An aspartate flanked by two isoleucines marks the site on this target, a DUF4139 domain-containing protein from an unclassified Chryseobacterium. It lies on a strand, close to a loop that carries a lysine. The binder is a 126-residue nanobody, numbered sequentially along its chain rather than by an antibody convention. Every structure and outcome here is a computed prediction, and nothing has been measured at the bench.

Target sequence: MNDKANEKFFSSYQEKTFTYDLIIHNNKKEVITIDIKDQIPLSKDESIKIELLQSDNADVDKEKGFLSWNVKISPSETKKFRVSYKVRYPKDFSLSNLK

Starting nanobody: QVQLVESGGGLVQAGGSLRLSCAASGRTFSINGVGWFRQAPGKEREIVGAIYLRIELIYYADSVRGRVTISRDYAQNTVYLQMNSLKPEDTAVYYCAATRDRDPLSIIDEEAYDYWGQGTQVTVSS

Folding the sequences together gives this model.
Amino acid sequence: MNDKANEKFFSSYQEKTFTYDLIIHNNKKEVITIDIKDQIPLSKDESIKIELLQSDNADVDKEKGFLSWNVKISPSETKKFRVSYKVRYPKDFSLSNLK
Amino acid sequence: QVQLVESGGGLVQAGGSLRLSCAASGRTFSINGVGWFRQAPGKEREIVGAIYLRIELIYYADSVRGRVTISRDYAQNTVYLQMNSLKPEDTAVYYCAATRDRDPLSIIDEEAYDYWGQGTQVTVSS
């Protein structure tokens, strides 16, 4: 293995955490059943690692990166679902290419 | 100004399936939700299901839950209603409608809908 191969090992990695809340309040007078879907990025490149940190009991389809919840919300109830995931990537990679 | 066009209606035998399409055009970026409604002869129009587009929150009426699925195609500005295990009581004119209301749960309220399609007939024979 030559020095140019070792230069790849010396590239620093960066990590970025994405966190958001889904907040639903039922101001109707009846119980409402809803399905919520969301998506996190897929890792197509071995140098890019995606770790789901929090999904608040979502059903997770790791193959497609889908999160889903089936939720019953009572009158006047507020439900909150936090999604958080971490992306570890080489510093020379642009996260705008991540889908 | 948003225009909605339904397609996919028709005659089907009980137990069969149909997929309805709602194609949207115009200033569609202002649309936050799409609902499917139906009206059978002699009955009031009722919601079948709806999707809030900003977080993909989906509602199904109890009478159809488990038999229908709402999905969307971002590239074509199209929302679909897949109906399976159809029954004669599903016979109706089906409408798609769009709301600009930002409250996700407004999608269940017919009064929140600003734009309506022309309707497509679904007939389920025994």

At the start, the nanobody's CDR2 lies along that strand, with E56 and I58 forming backbone hydrogen bonds to target K37 and D35. Binder I55, L57, Y59, L105 and I108 cover a hydrophobic patch made of target L22, I24, I32, I34 and I36. Salt bridges join framework R65 to target D35, and D109 in CDR3 to target K28. Each trial edits the best design so far, called the incumbent, and is compared with it.

## Trial 1

With I58V/Y59M, predicted binding is weaker. Binder I58 pairs its backbone with target D35, while Y59 rests against target I32 and I34. The variant cannot be placed reliably, so its contacts are unknown. Losing the aromatic ring may matter, but the two edits cannot be separated.

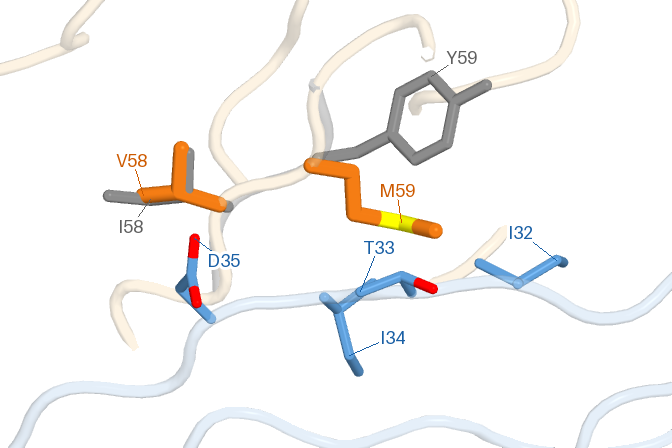
Y59M and I58V laid onto the earlier pose near target I32, I34 and D35, with old side chains gray, new ones orange and target residues blue. Each close-up shows one of several predicted models, with close polar atoms joined by dashes; the discussion ignores those that don't recur across predictions.

## Trial 2

E56D/L105N leaves predicted binding about the same, and the incumbent stays. The pose, however, changes. Binder D56 bonds to the backbone of target S96 instead of K37. Position 105 leaves target I24, N26 and I34 to hydrogen-bond with S43 and the I48 backbone. The tie therefore does not show that the original site accepts these polar side chains.

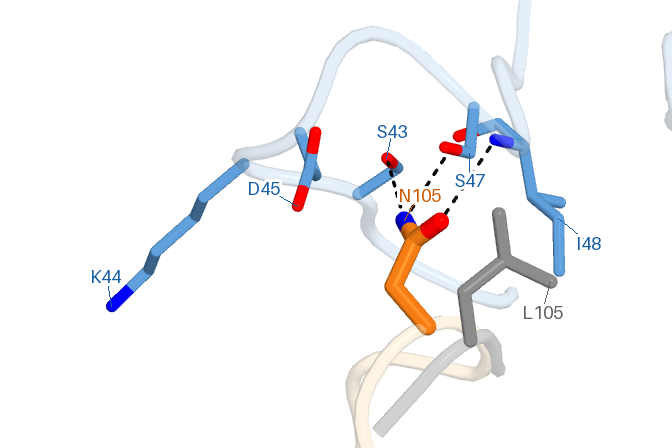
L105N near target S43, D45 and I48, with the old binder laid onto the new pose.

## Trial 3

E56I/P104L is inferior by the score. Binder E56 lies along target K37 as well as bonding to its backbone, and P104 only grazes target I24. No dependable pose emerges. Removing a negative charge near lysine, or a proline that stiffens CDR3, could each contribute.

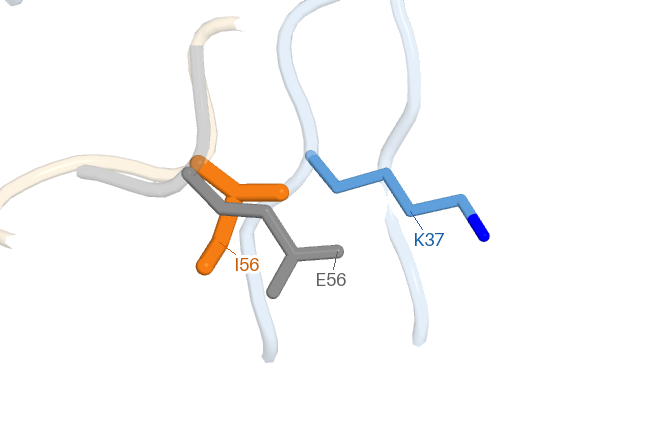
E56I beside target K37, laid onto the earlier pose.

## Trial 4

I55V/L57Y weakens predicted binding. In the incumbent, I55 touches target L22, and L57 nestles among target I24, I34 and I36. The variant's placement is uncertain, but a tyrosine may be too large or polar for that cluster, and valine has less reach than isoleucine.

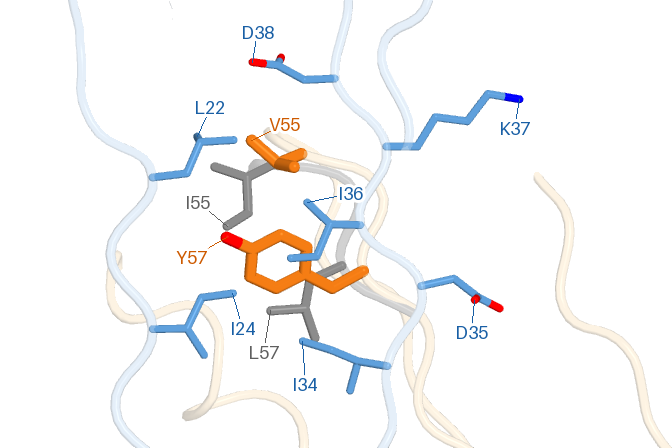
L57Y and I55V with target L22, I24, I34 and I36.

## Trial 5

For L53W/I108V, predicted binding is weaker, and the complex has no well-defined arrangement. Binder L53 makes no consistent target contact, whereas I108 leans on target K28 and I32. A bulky tryptophan could disturb CDR2 indirectly, though the trimmed side chain at 108 is also a candidate.

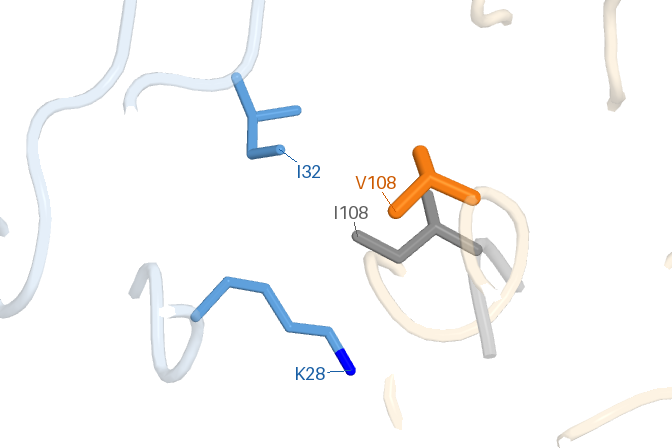
I108V beside target K28 and I32.

## Trial 6

L57P/Y59M comes out inferior by the score. Both original side chains cover the target's isoleucines, and the variant cannot be positioned with confidence. Proline lacks a backbone NH and fits poorly in strands, so it may distort the segment that pairs with the target.

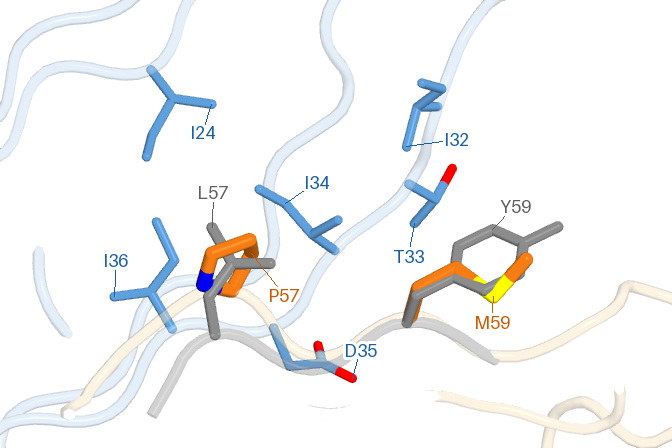
L57P and Y59M laid onto the earlier pose near target I24, I32, I34 and I36.

## Trial 7

Predicted binding with E56Q/I58K is weaker. These positions supply the backbone bonds to target K37 and D35, and the variant has no trustworthy pose. A lysine might seem a good partner for D35, but both edits make the binder more positive near K37, which may be unfavorable.

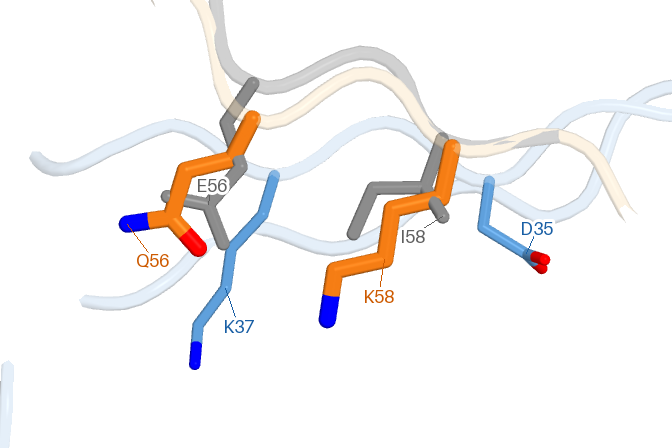
E56Q and I58K with target D35 and K37.

## Trial 8

I108V/D109S is level with the incumbent by the score and is not carried forward. Binder V108 still touches target K28 and I32, while S109 replaces the salt bridge to K28 with a hydrogen bond. The charge at 109 appears dispensable. Since valine is tolerated here, L53W becomes the likelier cause of the loss in trial 5.

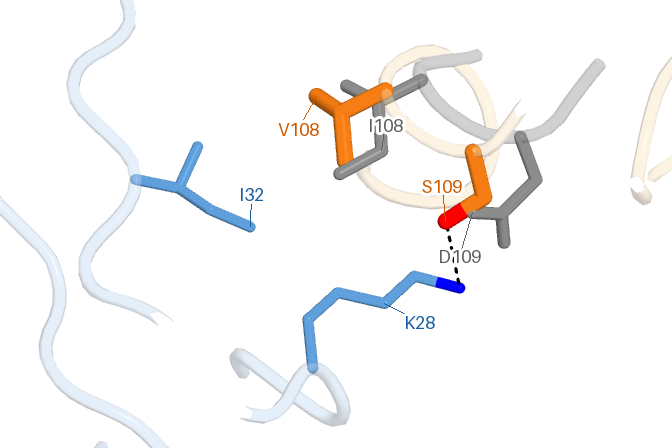
I108V and D109S beside target K28 and I32.

## Trial 9

E56D/P104Y/L105I gives weaker predicted binding. The edits alter the residue facing target K37, the proline near I24, and the leucine lying across I24, N26 and I34. Without a reliable pose, the contacts cannot tell us which is responsible.

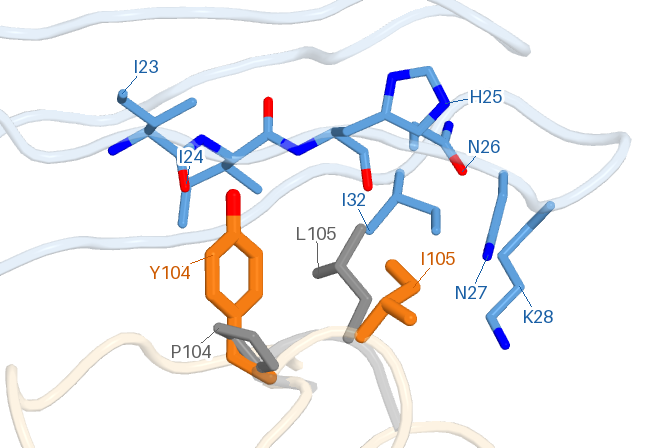
L105I and P104Y laid onto the earlier pose near target I24, N26 and I32.

## Trial 10

V34M/I58M makes predicted binding much stronger and becomes the incumbent. Binder M58 retains the backbone bond to target D35 and now also lies against that residue, plausibly because methionine is longer and more flexible than isoleucine. Binder position 34, in CDR1, has no lasting target contact before or after. It could still help by supporting the loops, so neither edit can take sole credit.

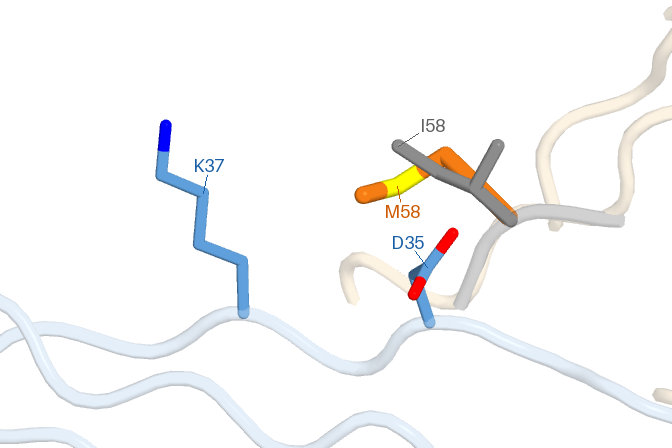
I58M with target D35 and K37.

## Trial 11

L57R/L105P is far inferior by the score. Both leucines cover target I24 and I34, and the variant finds no convincing placement. Arginine would bring a charge into a hydrophobic patch, while proline would shorten the side chain and constrain CDR3.

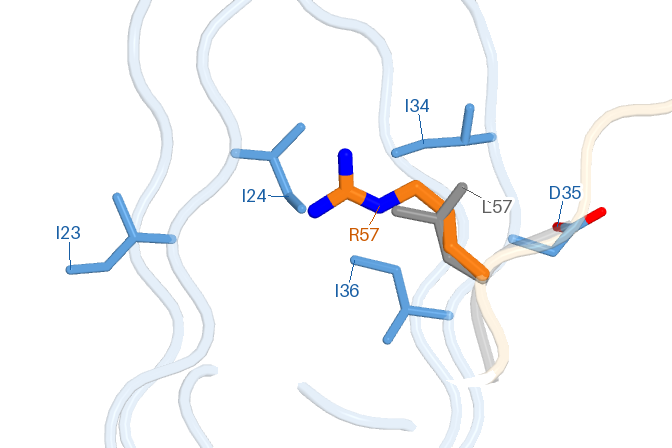
L57R laid onto the earlier pose near target I24, I34 and I36.

## Trial 12

With I55M/E56W/L57I, predicted binding is stronger, and all three edits are carried forward. Binder M55 settles against target L22 and I24, which I55 only brushes in the incumbent. W56 keeps the contacts with target K37 and extends its ring to F66, while I57 preserves the leucine's contacts. Broader nonpolar coverage may outweigh the loss of binder R65's hydrogen bond to the target T33 backbone. Position 56 evidently need not be acidic.

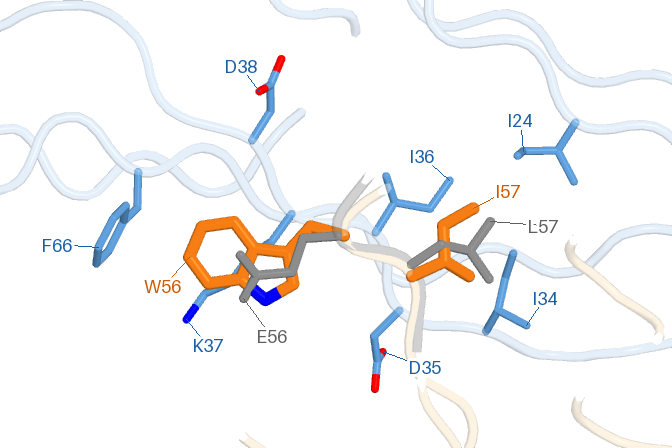
L57I and E56W with target I24, I34, I36, K37 and F66.

## Trial 13

M58S/D103Y weakens predicted binding. Binder S58 keeps the backbone bond to target D35 but gives up methionine's close fit against it, and M55 loses target I24. Y103 retains the aspartate's hydrogen bond to target N27 and adds contacts with H25 and N27, while W56 reaches D38. These gains do not rescue the variant, perhaps because side-chain coverage at 58 matters more.

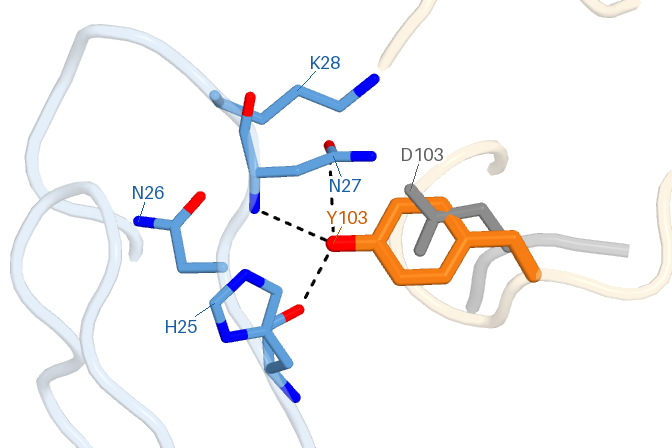
D103Y beside target H25, N26, N27 and K28.

## Trial 14

I108A/D109Q is superior by the score and takes over as incumbent. Binder A108 leaves target K28 and only skims I32. Q109 trades the salt bridge for a hydrogen bond and lies along the lysine. Binder D103 now forms a salt bridge to K28, L105 also touches it, and Y60 meets target D35, although M55 loses L22 and I57 loses I24. The smaller alanine may let CDR3 close around the lysine.

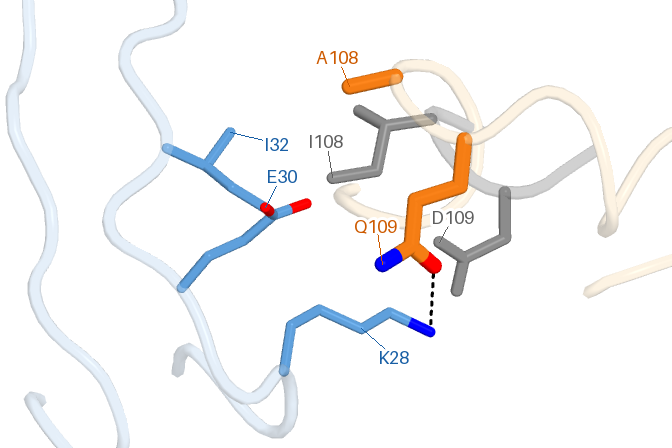
D109Q and I108A with target K28, E30 and I32.

## Trial 15

After Y59T/D103E, predicted binding is much weaker. Binder Y59 only lightly touches target I32, T33 and I34 in the incumbent, and T59 hydrogen-bonds to the T33 backbone. E103 bonds to target N27 in place of the K28 salt bridge. Binder L105 also loses K28, and Y60 loses D35. Keeping the charge at 103 does not keep the interaction, possibly because side-chain length matters.

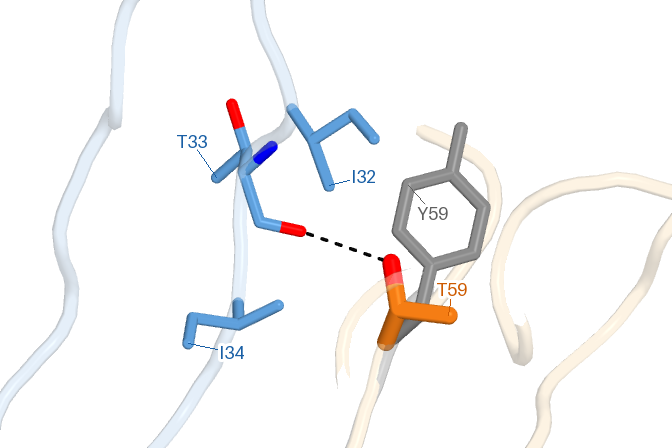
Y59T beside target I32, T33 and I34.

## Trial 16

Y59P/L105W proves far inferior by the score, with no credible pose. The incumbent's L105 fits among target I24, N26, K28, I32 and I34, where tryptophan may be too bulky. Proline at 59 could also disrupt the binder's strand.

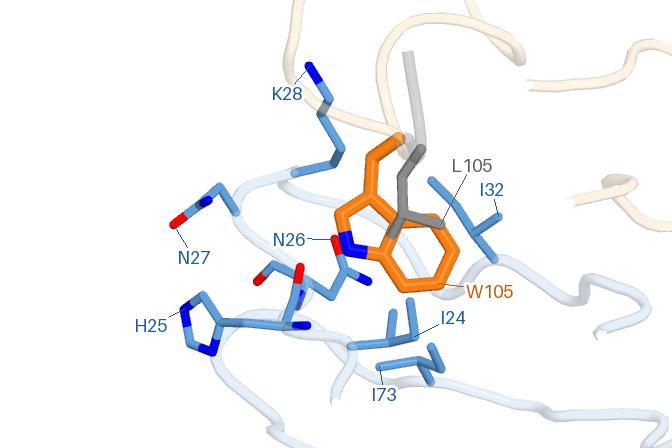
L105W laid onto the earlier pose near target I24, N26, K28, I32 and I73.

## The final design

The best design overall comes from trial 14 and carries V34M/I55M/E56W/L57I/I58M/I108A/D109Q. Its predicted binding is much stronger than that of the start, and its interface is modelled with confidence.

Final nanobody: QVQLVESGGGLVQAGGSLRLSCAASGRTFSINGMGWFRQAPGKEREIVGAIYLRMWIMYYADSVRGRVTISRDYAQNTVYLQMNSLKPEDTAVYYCAATRDRDPLSIAQEEAYDYWGQGTQVTVSS

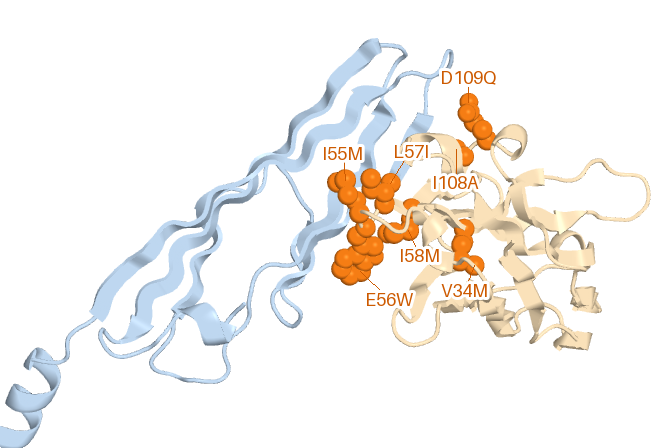
The final complex, with the target pale blue, the binder pale orange and side chains that differ from the start as orange spheres.

## What this target wants

The predictions favor a CDR2 that pairs its backbone with target D35 and K37 through binder positions 58 and 56. Large, mostly nonpolar side chains suit these positions: tryptophan at 56 reaches target F66, and methionine at 58 covers D35 and K37. Binder Y60 and R65 further surround D35.

The target's isoleucines appear to prefer medium-sized aliphatic partners, namely leucine or isoleucine at binder 57 and leucine at 105. Around target K28, the favored arrangement combines a salt bridge from binder D103, hydrogen bonds from S106 and Q109, and a small residue at 108.

The predictions discourage proline at binder 57, 59 or 105, a charge at 57, aromatic bulk at 57 or 105, and serine, valine or lysine at 58. Every variant replacing Y59 or P104 also fares worse. Because edits always arrive in groups, these preferences are inferences about single positions.